Substitutions in a minibinder against acetone carboxylase subunit gamma

The surface that this binder covered on acetone carboxylase subunit gamma, from Bacillota, ran from the helices near the target's N-terminus, across a hydrophobic pocket, to strands and loops near its C-terminus. The binder was a 65-residue minibinder with three helices. Nothing was measured: all structures and outcomes here are computed predictions.

Target sequence: MAYDRKKIEELIDGTIDWETLHRMLSTPKDPERFKMYLEILQERVPWDDKIILPYSLHLYIVQKKDTKEWVIKCDCGHEFCDYRDNWKLHALIYVRDTEEAMNEIYPRLMAPDPEWQVLREYYCPGCGTLLEVEAPTPWYPVIHNWEPDIETFYRDWLGWPVPERAEAPAKPAEK

Starting binder sequence: GPFKSYDDFYEFAEEIFEDLKKYHGMYFSIDVEDFVDSFWNFYSEYGSLEVLERAFFDYLRARAW

Structure prediction before any mutation:
């Protein structure tokens, strides 16, 4: 199904209706929707690196203009890491693990017991935007949730040439 | 909203993650149960399924490209 630019802007802005959003997710990949989505995002960011895949509301995988490295980047311009790495380890992390810290955002009697549940808030070091919140047990690690297979996505799901990427470093000689 | 309970949310999230894989080639490494538990624990503490619904909407719209 073809969607016009206005509908894709509603998707990006969060004013799209649930029925349309659900249909987008539950029907086959539309390469023209992806193309329009990236074009609109590219117009909105203040930097020149090419967006090759959205990552989250404020994070993008970009091809750096000069080096052709693929990195995770905030809409403000802050570069986190290589697209394969866990961006959360490069964020400013605030852990709420006390009753006092929990009460800053929960009603006093509704806060979880910190012995069993903490909050981890991940902020962009460049602009201070809250990028993600997790409510894990205190011992749960900072999990890398997603490493996209961009080569397969472009080739097999879009039918497009894979964007250029700087070569990986040569592997050490086998001993 | 569309989610009346933890089980309703779990079933809907499970369907969506399967659709993301099947139709969009998006293979997340996080287990669906872990996602649902974290999401439910955080947003259910606001006392409203409407808050959970809005938060999940924002999660999904960032992935509907």
């Amino acid at each position: 199904m073809a969607y016009d630019r206005k509908k894709i802007e509603e998707l990006i802005d969060g004013t799209i209706d649930w029925e349309t959003l659900h249909r987008m997710l539950s029907t086959p990949k539309d390469p023209e929707r992806f193309k329009m989505y990236l074009e609109i995002l590219q117009e909105r960011v203040p930097w020149d690196d090419k967006i090759i895949l959205p990552y989250s509301l404020h994070l993008y995988i970009v091809q750096k203009k000069d080096t052709k490295e693929w990195v995770i980047k905030c809409d403000c311009g802050h570069e986190f890491c290589d697209y394969r790495d866990n961006w959360k380890l490069h964020a400013l992390i605030y852990v709420r693990d006390t009753e006092e810290a929990m009460n800053e955002i929960y009603p006093r009697l509704m806060a979880p017991d910190p012995e069993w549940q903490v909050l981890r808030e991940y902020y962009c070091p460049g602009c201070g935007t809250l990028l993600e919140v997790e409510a894990p047990t205190p011992w749960y690690p900072v999990i890398h949730n997603w490493e996209p297979d961009i080569e397969t996505f472009y080739r097999d799901w879009l039918g497009w040439p894979v964007p250029e990427r700087a070569e990986a470093p040569a592997k050490p000689a086998e001993k | 909203g569309p989610f009346k309970s933890y089980d309703d949310f779990y079933e809907f999230a499970e369907e969506i993650f399967e659709d993301l894989k099947k139709y969009h080639g998006m293979y997340f490494s996080i287990d669906v149960e872990d996602f649902v538990d974290s999401f439910w624990n955080f947003y259910s503490e606001y006392g409203s399924l409407e808050v959970l619904e809005r938060a999940f909407f924002d999660y999904l719209r960032a992935r509907a490209w």

Binder helix 1 lay along target Leu25 to Lys29, helix 2 crossed target Leu119 and Val133, and helix 3 covered target Trp18 and Leu21. The binder's terminal Trp65 sat among target Phe34, Tyr37, Leu53 and Phe153. Each variant was built on the current lead, initially this starting design. Substituted residues always belong to the binder, and their contact partners to the target.

The first variant combined Ala62Val and Arg63Glu in helix 3. Ala62 had rested against target Ser56 and Leu57, while Arg63 only grazed the surface. Put simply, the pair made the binder stick far less tightly in the prediction. Val62 kept Leu57 but lost Ser56, and the Glu63 backbone bonded to Lys29. Either branching at 62 or charge reversal at 63 may have been responsible.

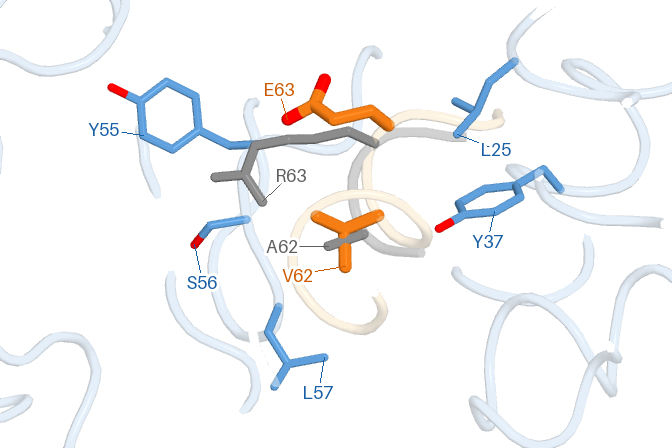
Ala62Val and Arg63Glu near target Tyr55, Ser56 and Leu57, with old side chains gray, new ones orange and target residues blue. Only one of the repeated predictions is pictured each time, with dashes for its possible hydrogen bonds; the text counts only contacts that most of the models share.

Tyr27Leu changed a loop residue that skimmed target Trp146, and Arg61Asn changed a helix 3 residue that bonded to the Ile12 backbone and lay against Gly14, Leu21 and Leu57. Predicted binding, given these substitutions, dropped. Leu27 made no lasting contact, Asn61 engaged only Leu11, and binder Ala62 lost its packing. Asparagine was probably too short to span arginine's site.

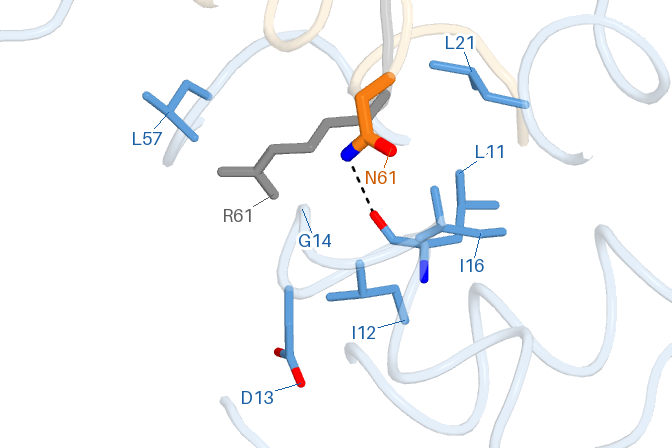
Arg61Asn beside target Leu11, Ile12, Gly14 and Leu21.

Tyr23His, Ile30Leu and Ala62Lys came together. Tyr23 in helix 1 had lined target Ser26 to Pro28, loop residue Ile30 had brushed Asn145, and Ala62 had met Ser56 and Leu57. The computed verdict was reduced binding. His23 preserved tyrosine's contacts, but Leu30 made none, Lys62 hardly reached the target, and binder Phe28 left target Trp146. Lost packing at 62 was again a plausible cause.

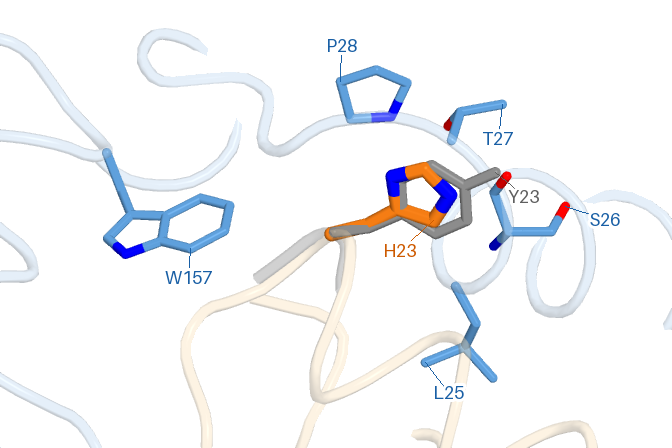
Tyr23His along target Ser26, Thr27 and Pro28.

Glu15Ser and Lys21Ser altered helix 1 residues at the fringe of target His22 and Trp157, while Asp34Glu lengthened a helix 2 residue hydrogen-bonded to Tyr140. Basically, these pushed predicted binding neither up nor down. The serines contributed little, and Glu34 leaned on Tyr140 without the bond, suggesting that the bond was dispensable.

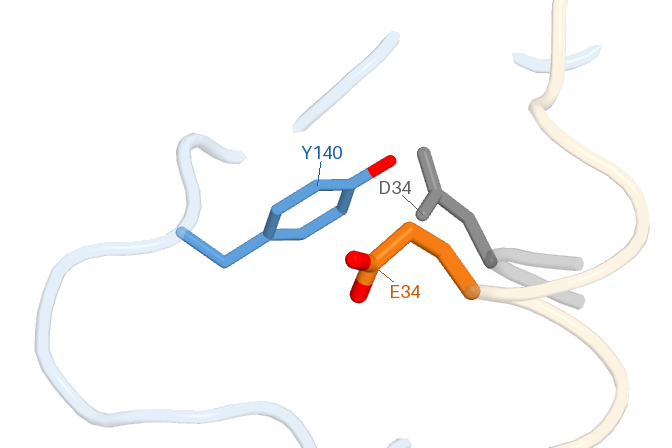
Asp34Glu next to target Tyr140.

Lys22Met and Glu53Asn, at positions glancing off target Trp157 and Trp18, accompanied Ala64Gln. In the binder's tail, Ala64 had nestled against target Leu11 and Leu25, its backbone bonded to Arg33. With these in place, modelled binding was much weaker than for the current lead. Met22 and Asn53 stayed peripheral. Gln64 added Leu21 but lost the Arg33 bond, and binder Tyr23 lost its backbone bond to target Lys29. The larger side chain may have displaced the tail.

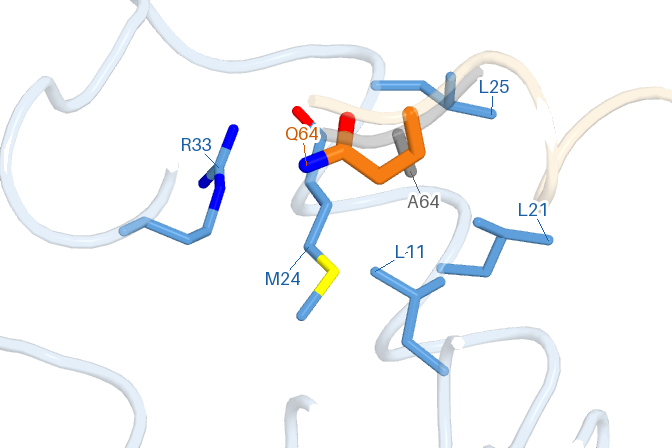
Ala64Gln among target Leu11, Leu21, Leu25 and Arg33.

Glu15Asp and Lys21Arg conserved the charges at the helix 1 positions near target His22 and Trp157. Put simply, the binder was predicted to stick about as before. Neither new residue made substantial contact, consistent with tolerant positions at the rim.

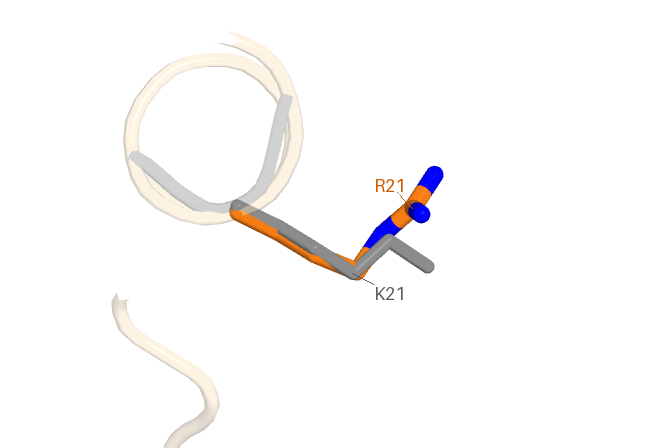
Lys21Arg, with no target residue near enough to be drawn.

Phe28Val removed a loop ring from target Trp146, and Ala62Trp enlarged the residue facing Ser56 and Leu57. Given this pair, computed binding fell. Val28 merely brushed Asn145, while Trp62 held Leu57 without Ser56. Both the lost aromatic contact and the extra bulk could have mattered.

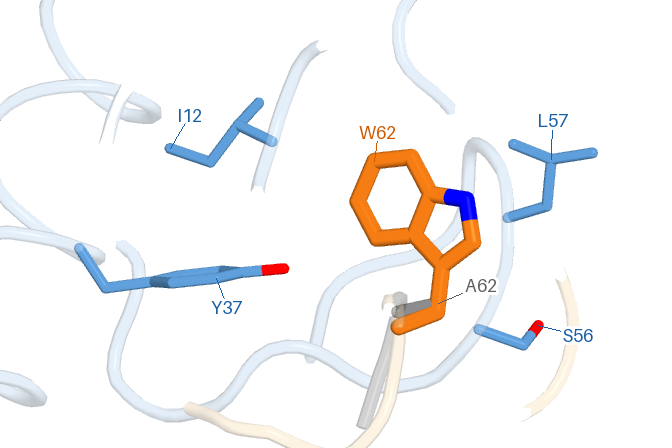
Ala62Trp near target Tyr37, Ser56 and Leu57.

Phe42Tyr added a hydroxyl to the helix 2 ring lying on target Leu119, Val133 and Ala135, and Arg63Phe replaced the arginine loosely adjoining Leu25, Tyr55 and Ser56. The predicted verdict was improved binding, and this variant became the current lead. Tyr42 reached Ile105 and hydrogen-bonded to Glu121, with its backbone bonding to Tyr106. Phe63 met Trp146 and made a backbone bond to Lys29. Tyrosine plausibly suited a hydrophobic patch bordered by a carboxylate, although neither substitution was tested alone.

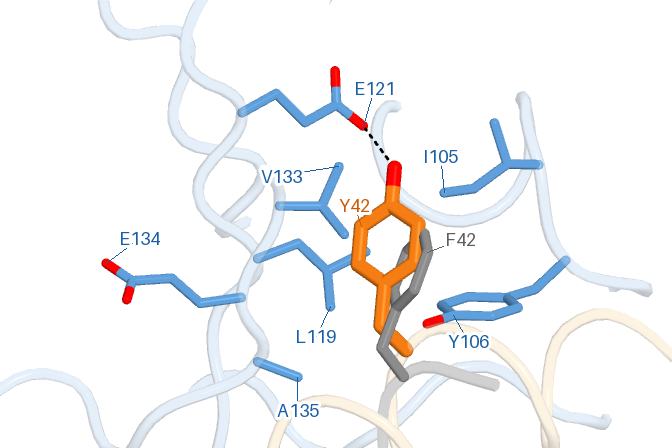
Phe42Tyr among target Ile105, Tyr106, Leu119, Glu121 and Val133.

Phe57Lys and Trp65Phe changed two aromatic residues. Phe57 in helix 3 had covered target Gly14, Ile16, Trp18 and Leu21, and Trp65 had filled the pocket around Phe34 and Tyr37. With both in place, expected binding was about the same as for the current lead, which was retained. Lys57 lay along Ile16 and Trp18 and bonded to the Ile16 backbone, while Phe65 kept the pocket contacts. Lysine's long hydrocarbon stem and a smaller ring apparently served as substitutes.

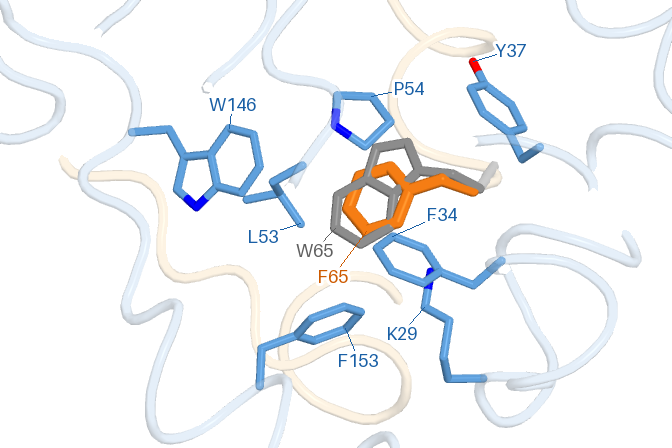
Trp65Phe among target Phe34, Tyr37, Leu53 and Phe153.

Ser29Asn, Glu45Lys and Tyr46Leu all fell in loops. Ser29 had paired backbones with target Asn145, Glu45 had touched Tyr106, and Tyr46 had touched Ile105 and Tyr106. Basically, the trio pushed predicted binding upward, and all three were carried forward in the current lead. Asn29 kept the pairing and added bonds to Glu147 and the His144 backbone, Lys45 gained Met110, and Leu46 retained tyrosine's partners. An amide able to donate and accept hydrogen bonds may have suited this polar loop, but the credit could not be divided.

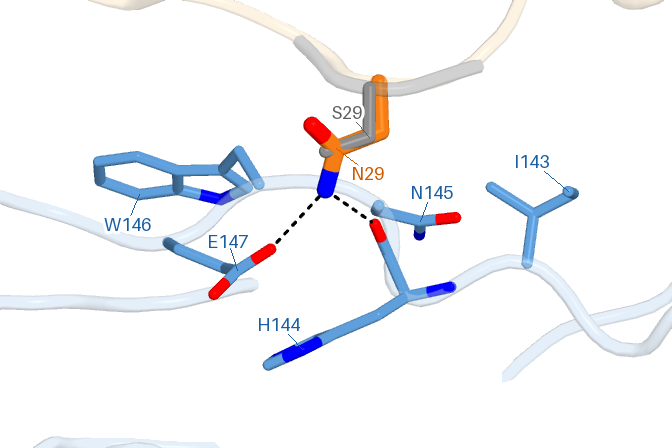
Ser29Asn beside target His144, Asn145 and Glu147.

The next variant carried Asp19Glu, Phe57Tyr and Ala64Lys. Asp19 in helix 1 had bonded to target Ser26, Phe57 had covered the Trp18 patch, and Ala64 had fitted against Leu11, Met24 and Leu25. Put simply, the modelled binder stuck less tightly. Glu19 bonded to His22 instead, and Tyr57 added bonds to the Gly14 and Ile16 backbones. Lys64, however, moved to Leu53 and Phe153 and lost the Arg33 bond. A rearranged tail probably outweighed the new bonds.

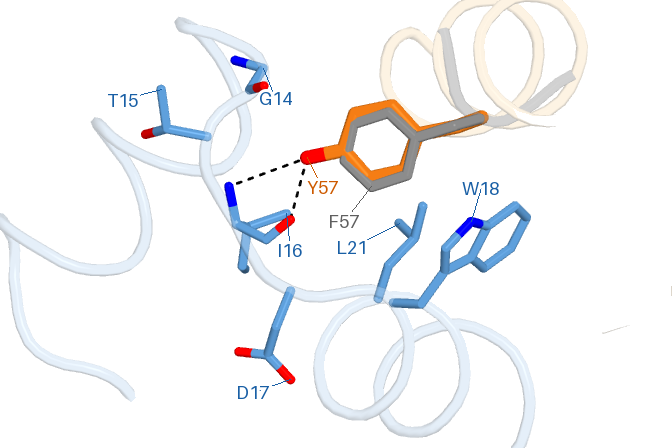
Phe57Tyr near target Gly14, Ile16, Trp18 and Leu21.

Phe12Val, Glu53Ser and Phe63Leu each shrank a side chain. Phe12 in helix 1 had contacted target Trp18 and His22, Glu53 had skimmed Trp18, and the Phe63 backbone had bonded to Lys29. Predicted binding, given these changes, stayed level, and they were not kept. Val12 still met Trp18, while Ser53 and Leu63 made little or no contact. Binder Ile16 settled against target Trp18 and His22, perhaps compensating.

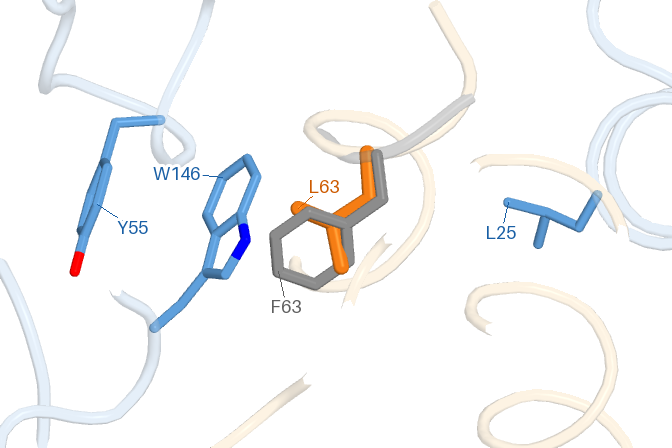
Phe63Leu near target Leu25, Tyr55 and Trp146.

Lys22Asn, at the edge of target Trp157, was joined by Phe57Ile on the Trp18 patch and Phe63Ser at the backbone link to Lys29. The model's verdict was reduced binding. Asn22 remained marginal, Ile57 scarcely reached Trp18 and Leu21, and Ser63 lost the link. Short, branched isoleucine seemed unable to cover the surface that phenylalanine or lysine had reached.

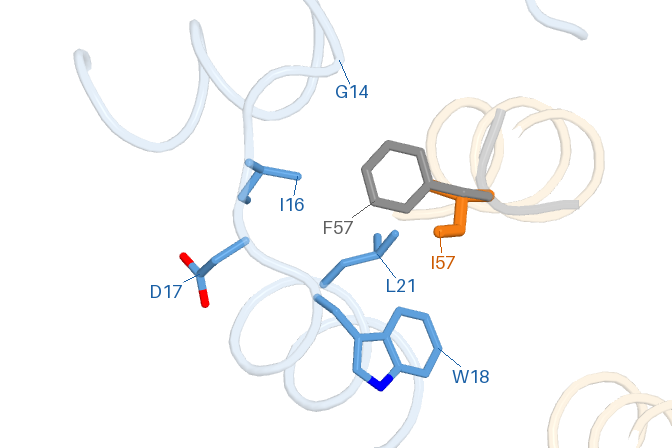
Phe57Ile beside target Ile16, Trp18 and Leu21.

Phe12Lys, Lys21Arg and Ser38Pro followed. Phe12 had rested on target Trp18 and His22, Lys21 had no stable partner, and Ser38 in helix 2 had bonded to the Ala135 backbone. Basically, these pushed computed binding sharply downward. Lys12 lost Trp18, Arg21 stayed clear, and Pro38 touched Ala135 without bonding. Binder Asn41 also lost contacts with target Tyr106 and Gln117, suggesting that proline, which lacks a backbone amide hydrogen, disturbed the helix.

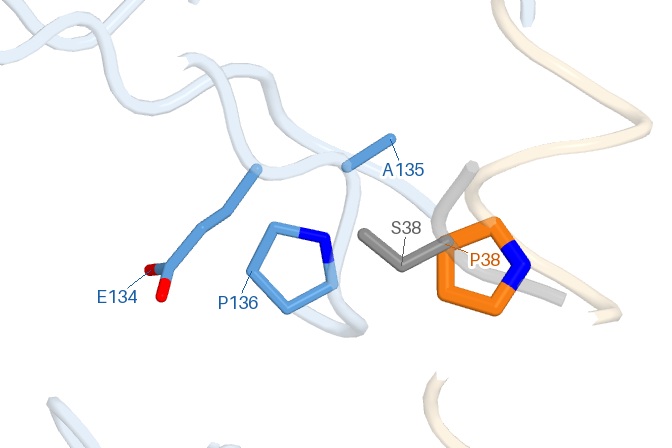
Ser38Pro beside target Glu134, Ala135 and Pro136.

Ile16Val trimmed a helix 1 residue lightly touching target His22, Leu25 and Ser26. With it came Asn29His, at the bonds to His144 and Glu147, and Ala64Lys, at the Leu11 and Leu25 contact. With these in place, predicted binding was far weaker than for the current lead. Val16 remained peripheral, His29 lost the His144 bond but gained packing, and Lys64 kept alanine's partners and added Leu21. Binder Trp65 left target Trp146. These modest contact changes did not explain so large a drop.

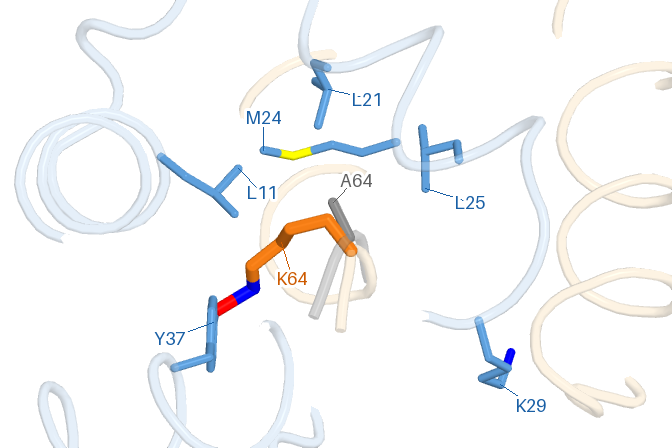
Ala64Lys among target Leu11, Leu21, Met24 and Leu25.

Tyr42Ser, Phe57Leu and Arg61Met replaced the ring bonded to target Glu121, the ring over Trp18, and the arginine bonded to the Leu11 and Ile12 backbones. Put simply, the binder was expected to stick much less tightly. Ser42 hardly reached its patch, Leu57 held only Trp18, and Met61 packed around Leu11 and Leu21 without hydrogen bonds. Losses on two helices probably added up.

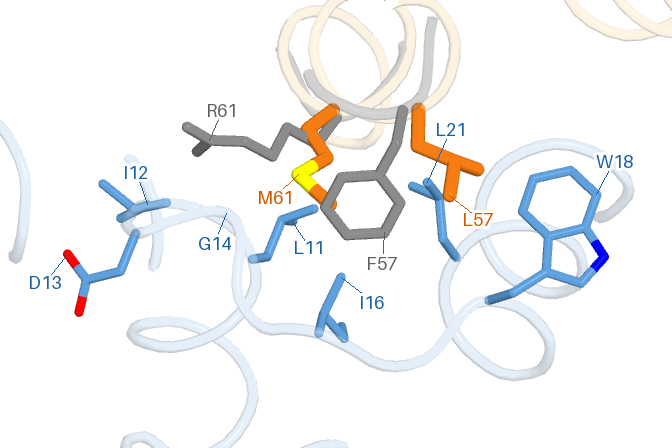
Arg61Met and Phe57Leu near target Leu11, Ile12, Trp18 and Leu21.

Glu53Ile, at the margin of target Trp18, came with Arg61Ala at the Leu11 and Ile12 bonds and Ala64Leu beside Met24 and Leu25. Given this set, modelled binding dropped. Ile53 had no steady partner, Ala61 made only faint contact, and Leu64 gained Leu21 but lost the Arg33 bond. Added bulk at 64 apparently could not replace the arginine.

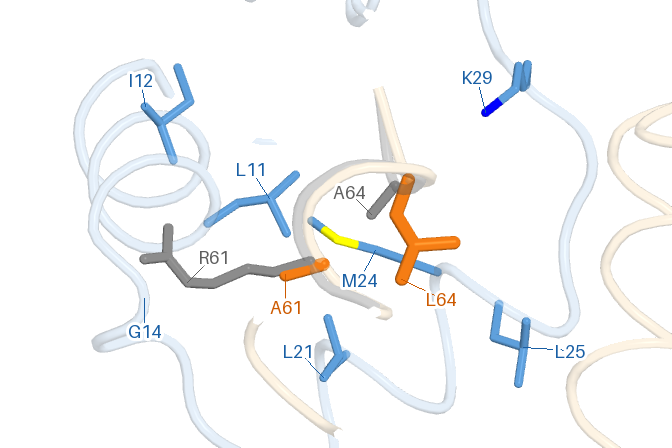
Ala64Leu and Arg61Ala near target Leu11, Ile12, Leu21 and Leu25.

Phe57Asp, Arg61Asn and Ala64Glu changed residues that together covered the target from Leu11 to Leu25. The predicted verdict was greatly reduced binding. Asp57 kept only Trp18, Asn61 made just a backbone bond to Tyr37, and Glu64 lay among leucines without the Arg33 bond. Placing carboxylates against this largely nonpolar surface was probably costly.

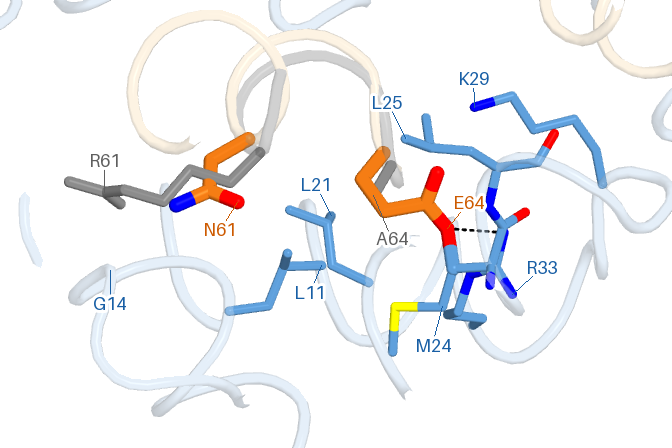
Ala64Glu and Arg61Asn near target Leu11, Leu21, Leu25 and Arg33.

Asp34Leu, Arg61Trp and Trp65Val replaced the residues bonded to target Tyr140, bonded to Leu11 and Ile12, and seated in the Phe34 pocket, respectively. Basically, they pushed predicted binding steeply downward. Leu34 and Trp61 found new hydrophobic partners, including Ile143 and Tyr60 respectively, but lost those bonds. Val65 lay against only Arg33 and Tyr37. New packing elsewhere seemingly could not offset the lost bonds and a largely vacated pocket.

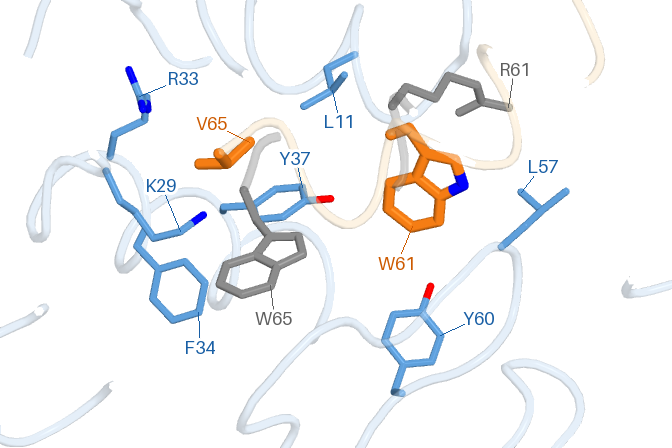
Arg61Trp and Trp65Val near target Leu11, Phe34, Tyr37 and Tyr60.

The best design overall carried Ser29Asn, Phe42Tyr, Glu45Lys, Tyr46Leu and Arg63Phe. It was predicted to bind better than the starting design, with a confidently modelled interface.

Its sequence: GPFKSYDDFYEFAEEIFEDLKKYHGMYFNIDVEDFVDSFWNYYSKLGSLEVLERAFFDYLRAFAW

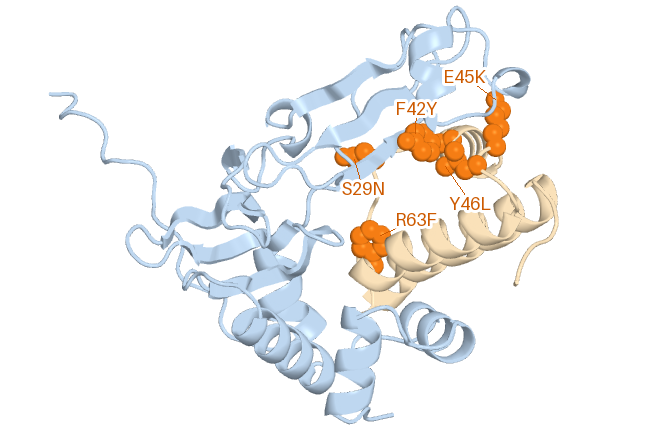
The whole final complex, with the target pale blue, the binder pale orange and side chains that differ from the start as orange spheres.

Because substitutions always came in groups, the preferences of single positions remain inferences. On the target's N-terminal side, the predictions favored arginine at binder position 61, reaching the backbone of target Leu11 and Ile12, and small alanines at 62 and 64. They favored an aromatic ring at 65 to fill the pocket, and at 57 a side chain long enough to cover target Ile16 and Trp18, with phenylalanine retained and lysine tolerated. Hydrophobic residues suited binder positions 12 and 63.

Across the rest of the surface, the predictions favored binder Tyr42 against target Leu119 and Glu121, binder Asn29 along target His144 to Glu147, and binder Lys45 and Leu46 by target Tyr106. Binder positions 15, 21 and 53 appeared to matter little. The predictions argued against enlarging 62 or 64, replacing Arg61, putting small residues at 42 or 65, introducing proline into helix 2, and pointing acidic side chains at the leucines of the target's N-terminal helices.